Our target was a DUF664 domain-containing protein from the Terrabacteria group, possibly just one domain of the full protein.

Its sequence: MATRVIDFFAGWEDHNKLLVRTTSHLRDEDLALSAGEGLWPIRMLACHIVAARAWWFSRWMGEGDQELHRLSDFDEDEGSATRGADEICVALEKSWADVRRCLEKWTADDLNERFQRPRPNAAGERPWRDRRYIIWHVAEHDVHHGGEISLTLGMHGRPGLDM

The starting design, an 88-residue minibinder: GDSDDYDDWSEEDFAALRAKLRYVLRQMIKIAEKHNDEEVEKELQALLESVGDDPVEVYKQLRELLKNAPSEAAPAYRYQFRYLDKDG

The two are predicted to dock like this:
């Protein structure tokens, strides 16, 4: 094959490395920081990045193993309010490894496959999405919430993602 | 579509929605207080009181409230609402 899907996403891999590196330095007081009243703390933002990767790649597309499947609850389980940086980094690395494996194996033709939401949302809907939508959505989601983490750290005088 | 599609929801799914709704509604109430959105605050407090009874209905009513919110704080409310959307 001349071009792999992963070849379009080297920047996403670099972004994940920055997320892991930045998160690895955070203490519990850092993980509790937010950019303002009513905004999510860094702990939630980081757990939510992991959970979204797992939700879309495992629950929607059926990729990865049972560990990835369980990570879809990473921002909703009992640990989501308390887990430390080391556990979050392990989850970031695990979820990224499964995403990367998919991007390495897929061809352009695979991107046309459509998946239905595994169960209805709270509005009772089960939309269909193809791999193109899902890949972009998860990559955008990583970057979007990574930006919130970086802004929050910067507002508190701490280094953010060094992009 | 002829059914209540929530037949596939587990007790854990409902519990997770309740917990997220309580968190989100409390954050939105703080936002409404800060912006003096008295009518929005009143509606949000009523929804918060109803979460235990019918979290799915609360979610739907909250979504409709936010579609039509006339407040300058509407983007801040929508930010909190995104936490409820596992797809987003």

The site on the target combined helices bearing tryptophans and histidines, including W55, W56, H137 and H141, with loops at E37 to W40, D75 to E76, and R117 to G124. Every structure and binding effect here was a computational prediction, never a measurement. Each trial mutated the best binder so far, which I'll call the working design.

Trial 1 was A16R+Y59Q, and relative to the starting design, predicted binding deteriorated. The binder's Y59, in helix 3, had rested against the target's A122 and A123, while A16 in helix 1 only grazed the target's E76. Glutamine may have been a poor substitute for a ring against those alanines, but the variant had no reliable placement to check this against. We kept the starting design.

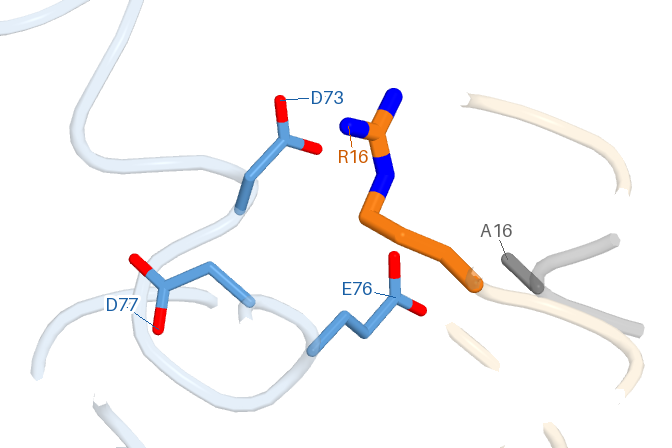
A16R near the target's D73, E76 and D77, with the old side chain gray, the new one orange and target residues blue, as in all the close-ups. Here and below, any dashes link polar atoms that lie close in one sampled model; only those that persist from model to model count as bonds in the text.

Trial 2, A19R+I31A+Y83D, would on this prediction make binding much weaker. Neither A19 nor I31, in binder helix 1, had held a stable contact, but Y83 in helix 4 had lain against the target's W40 and M44. The new complex was too uncertain to read. My suspicion fell on the aspartate, a short, charged group facing a hydrophobic patch.

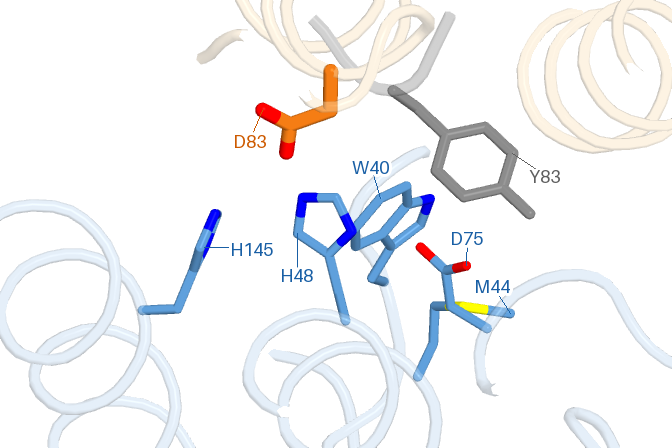
Y83D with the target's W40, M44, H48, D75 and H145.

In trial 3, introducing Y79V+Q80T decreased the predicted affinity. In binder helix 4, Y79 had covered the target's L39 and W40 and hydrogen-bonded to its E148, while Q80 bonded to the backbone of its G38. No dependable model emerged, but valine has no hydroxyl, threonine has less reach than glutamine, and both are less comfortable in a helix.

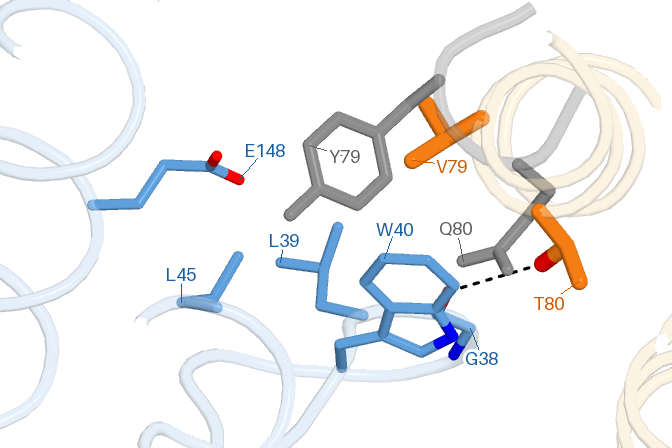
Y79V+Q80T beside the target's G38, L39, W40, L45 and E148.

With trial 4, Y6Q+K86I, modelled binding deteriorated sharply. These mutations hit opposite ends of the binder chain. Y6 had nestled against the target's A122 and G124, hydrogen-bonding to their backbone. K86 had lain along the target's W55, bonded to the S72 backbone, and formed salt bridges with D73 and E76. Isoleucine cannot make those polar contacts, though without a trustworthy structure, losing the tyrosine was also a possible cause.

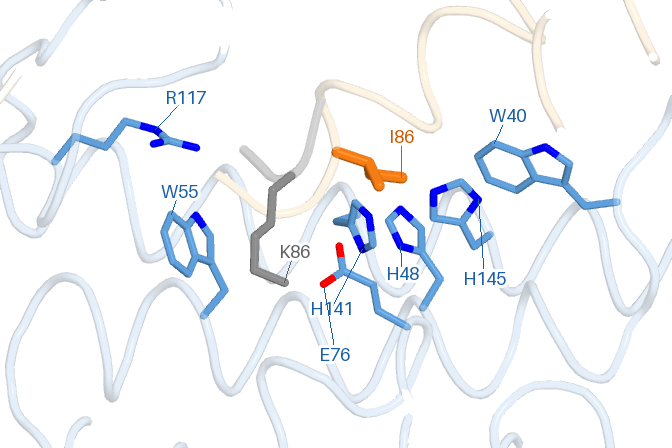
K86I, overlaid on the earlier pose, with target residues including W55, E76 and R117.

Trial 5, D13Q+R63Y, was predicted to make binding essentially no different. In binder helix 1, D13 gave up its salt bridge with the target's R119, and the glutamine found no lasting partner. In helix 3, R63 had only brushed the target's A123, whereas tyrosine settled against A122 and A123. Meanwhile the binder's Y6 lost its hold on A122, and its K20 gained a salt bridge to the target's D75. Gains and losses may have cancelled, and the working design stayed.

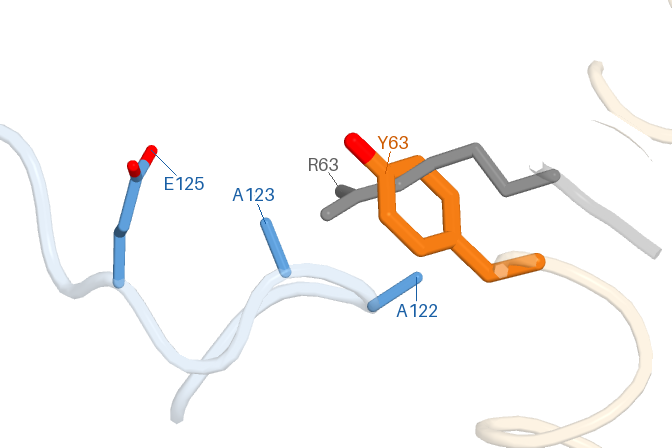
R63Y beside the target's A122, A123 and E125.

Introducing Y59R+Q80R in trial 6 greatly decreased the computed affinity. This removed both the binder's ring against the target's A122 and A123 and its amide bonded to the G38 backbone. The arginines could not be located with confidence, but long, charged side chains plausibly suited neither spot. Each position had now featured in two setbacks, always with another mutation.

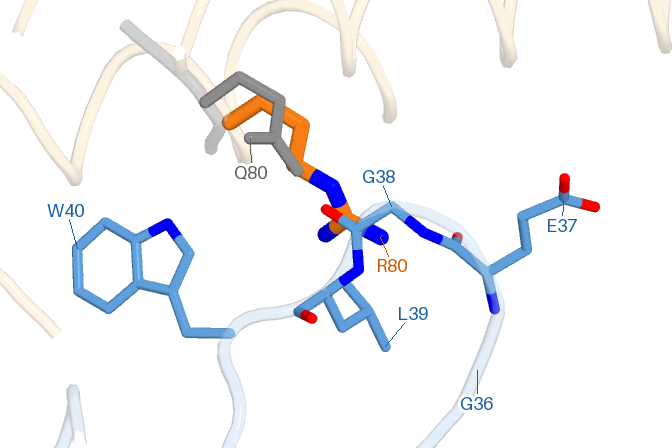
Q80R, overlaid on the earlier pose, along the target's G36 to W40.

For trial 7, W9V+D13Y, predicted binding fell steeply. W9, in the binder's opening loop, had touched the target's A122 and hydrogen-bonded to the P120 backbone, while D13 paired with R119. The variant's position was unresolved. Since losing D13's charge had been tolerated in trial 5, the small valine or the bulky tyrosine seemed a likelier cause than charge alone.

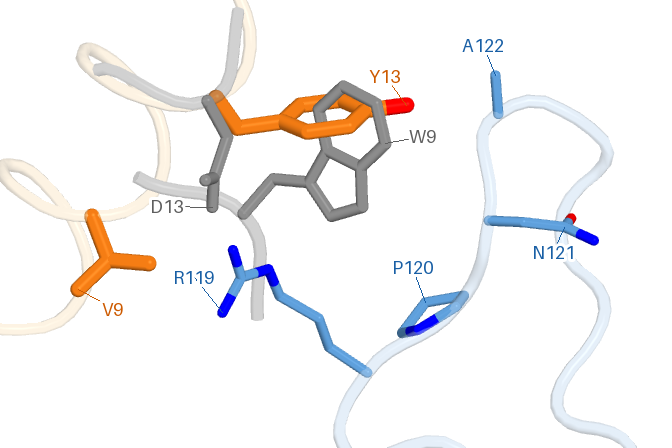
W9V+D13Y, overlaid on the earlier pose, beside the target's R119 to A122.

Trial 8, D4E+W9F, would by the calculation make binding weaker. The binder's D4, in the same loop, had no regular partner. Phenylalanine kept a ring at position 9 but lacked the NH that tryptophan could offer the target's P120 backbone. With no credible complex to inspect, the contacts could not say which mutation mattered.

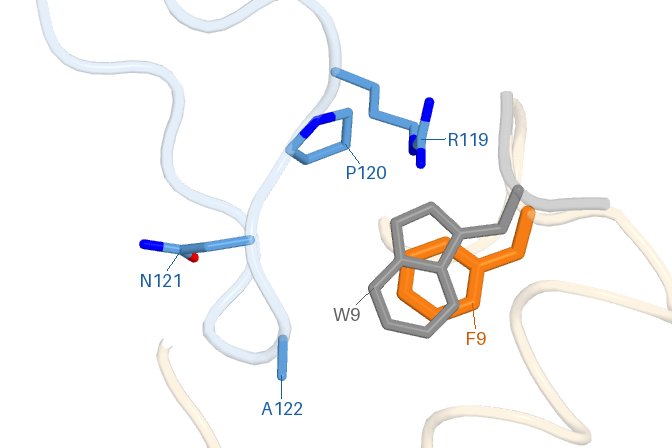
W9F, overlaid on the earlier pose, next to the target's R119 to A122.

In trial 9, Y6R+A16T+K86N decreased the modelled affinity, and again the placement was uncertain. The binder lost Y6's ring against the target's A122 and G124, and K86's charge beside D73 and E76; A16 had scarcely been involved. Asparagine is polar but short and neutral, so this was consistent with position 86 needing length and charge, although Y6 had again changed alongside it.

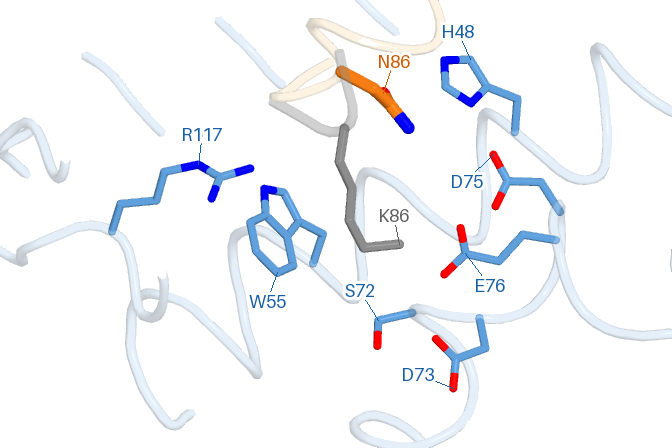
K86N among target residues including W55, S72, D73, D75 and E76.

Trial 10 was D5P+W9F+Q27A, and predicted binding improved. The binder's D5 had skimmed the target's P120 and G124; proline now sat against G124, perhaps stiffening the binder's loop. F9 gave up tryptophan's hydrogen bond and leaned on P120 itself, a familiar pairing of aromatic ring and proline. In helix 1, A27 made lighter contact with the target's G38 than glutamine had. The binder's D85 also gained a salt bridge to the target's R117. W9F had been part of the loss in trial 8, so its neighbors probably mattered. All three mutations entered the working design.

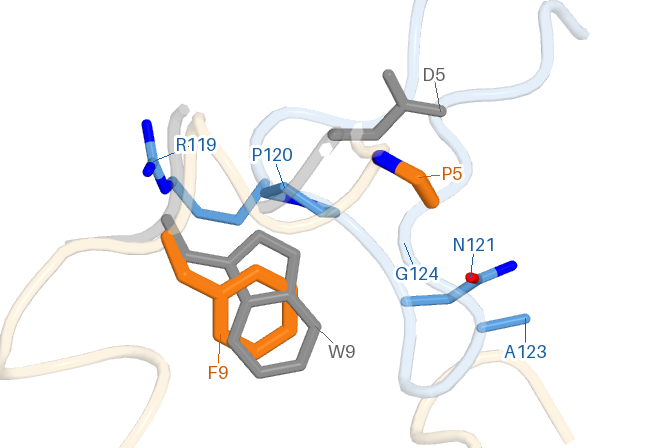
W9F+D5P, with the old binder overlaid on the new pose, beside the target's R119, P120, N121, A123 and G124.

On the prediction for trial 11, A19R+K20R would make binding stronger. In binder helix 1, position 19 went from no consistent contact to a salt bridge with the target's E76, and R20 preserved the one lysine had made. Arginine's reach and broad charged tip suit an exposed carboxylate. The new bridge was the natural explanation, though neither mutation was tested alone. Both were carried forward.

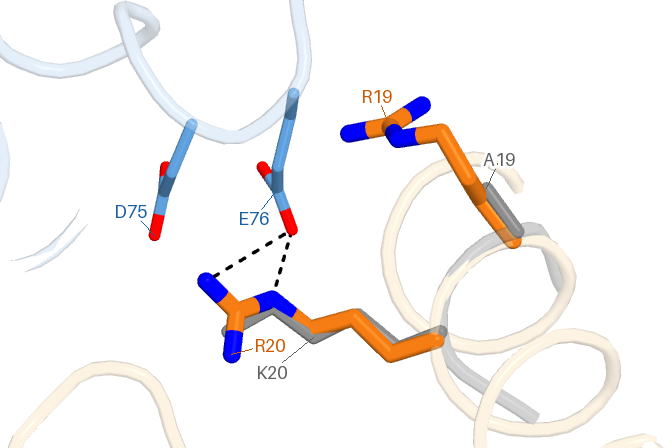
A19R+K20R facing the target's D75 and E76.

Introducing Y23Q+D85A in trial 12 cut the predicted affinity substantially. Y23, in binder helix 1, had pressed against the target's W40 and hydrogen-bonded to it; glutamine hardly reached it. Alanine in the binder's tail removed D85's salt bridge with the target's R117. Next door, K86 lost the target's W55, S72 and D75, so the damage apparently spread beyond the mutated residues.

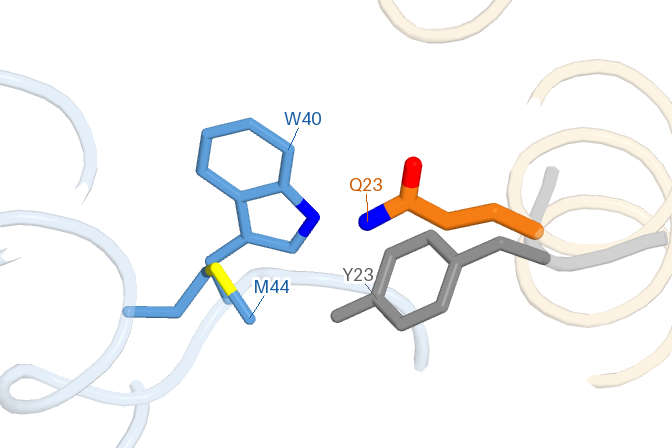
Y23Q with the target's W40 and M44.

Trial 13 brought S10N+D13L+R20M, and computed binding deteriorated badly. The binder's S10 had been marginal, but D13 and R20 in helix 1 had paired with the target's R119 and E76. No convincing arrangement came back. Leaving both target charges facing hydrophobic side chains may have been too costly.

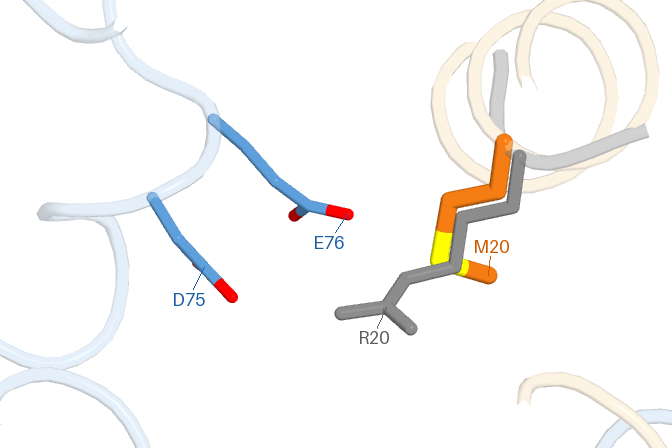
R20M, overlaid on the earlier pose, near the target's D75 and E76.

Trial 14, K30R+G88D, was expected from the model to make binding weaker. Position 30 in binder helix 1 only grazed the target's E37, before and after. The binder's terminal G88 had sat lightly among the target's H48, H137, H141 and H145, whereas aspartate merely brushed W56. The binder's D85 also lost the target's R117, and K86 slipped off W55. I inferred that the histidine cluster had little room for a side chain.

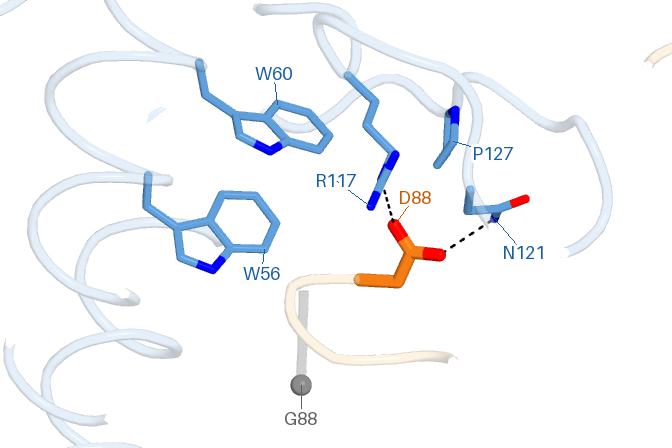
G88D, with the old binder overlaid on the new pose, near the target's W56, W60, R117, N121 and P127.

In trial 15, introducing I31A+A76I increased the predicted affinity, and both joined the working design. The contacts explained little. In binder helix 1, position 31 went from skimming the target's E37 and G38 to skimming only E37, and in helix 4 the new I76 just reached the target's L39. D85's bridge to the target's R117 disappeared despite the gain, which pointed toward Y23Q in trial 12. And with A19R and I31A both now accepted, Y83D looked more likely to explain trial 2.

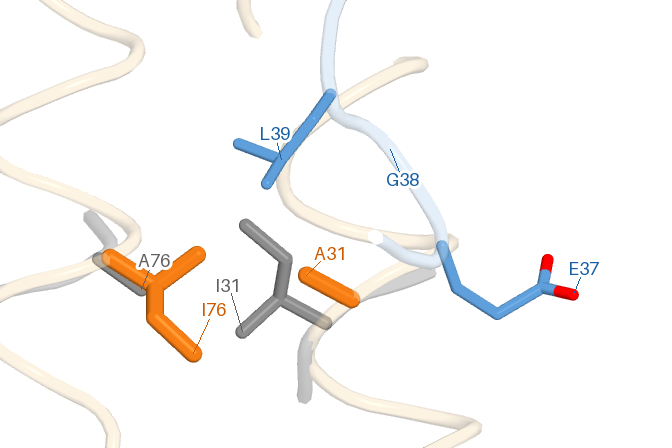
I31A+A76I beside the target's E37, G38 and L39.

For trial 16, A16I+V40N+V56A, modelled binding remained about the same. Binder position 16, previously free, now leaned on the target's R119, while binder positions 40 and 56, in helices 2 and 3, stayed out of contact. The binder's E12 gained a salt bridge to R119, but its Y6 lost close contact with the target's A123 and G124. This looked like an even trade, and we kept the working design.

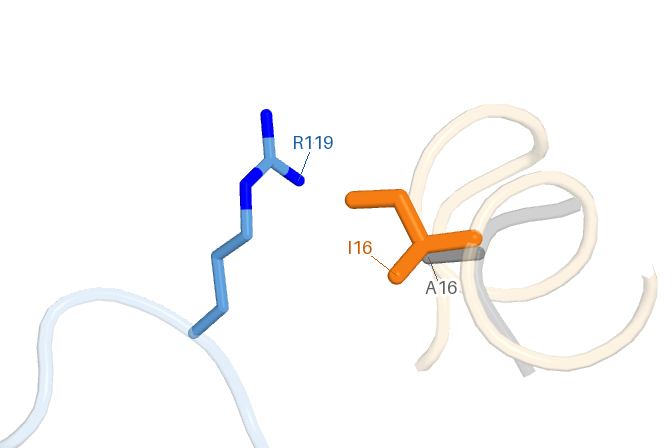
A16I next to the target's R119.

Trial 17, F9W+D37E, would on this prediction make binding far weaker. Tryptophan recovered its hydrogen bond to the target's P120 backbone and its contact with A122, but no longer lay against the proline. The binder's Y6, D8 and R19 lost contacts with the target's A123, R119 and E76, respectively. Binder loop position 37 had no stable partner either way. The larger ring may have fitted poorly in the remodelled loop, though D37E could not be excluded.

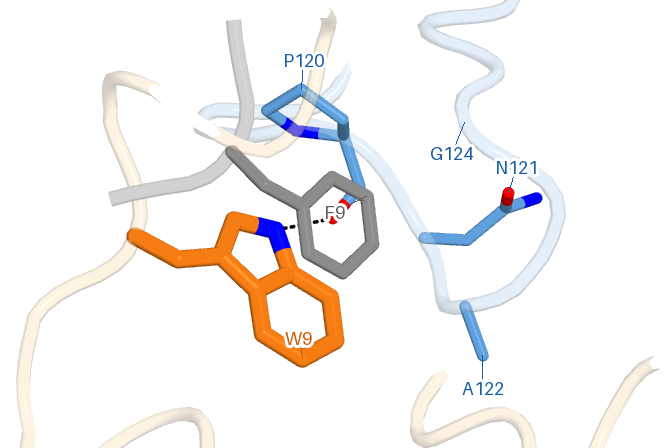
F9W with the target's P120, N121, A122 and G124.

The best design overall was therefore that of trial 15, carrying D5P+W9F+A19R+K20R+Q27A+I31A+A76I. Its predicted binding was far better than at the start, and its interface was modelled with confidence.

Its sequence: GDSDPYDDFSEEDFAALRRRLRYVLRAMIKAAEKHNDEEVEKELQALLESVGDDPVEVYKQLRELLKNAPSEAAPIYRYQFRYLDKDG

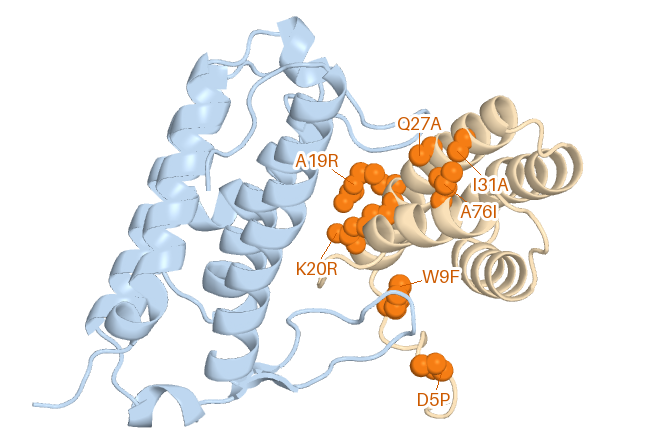
The whole final complex, with the target pale blue, the binder pale orange and the side chains that differ from the start as orange spheres.

So what did this target want? Remembering that mutations always came in groups, the predictions favored rings on its nonpolar surfaces: binder Y23 and Y83 against the target's W40, Y79 against L39 with a hydrogen bond to E148, and Y6 and Y59 against A122 and A123. Phenylalanine at binder position 9 suited the target's P120, at least alongside proline at 5. Near the target's E37 and G38, alanines sufficed at binder positions 27 and 31, with Q80 bonding to the backbone and isoleucine at 76 close by.

They also favored complementary charges: binder arginines at 19 and 20 for the target's E76, lysine at 86 for its D75, and aspartates at 13 and 87 for its R119 and R117. D13 looked negotiable, and D87 was never varied. The binder's tail ended best in glycine, its backbone bonded to the target's H48 and H141. What the predictions discouraged was trading those tyrosines for small or polar residues, removing the positive charge at 20 or 86, and crowding the histidines with a side chain at 88.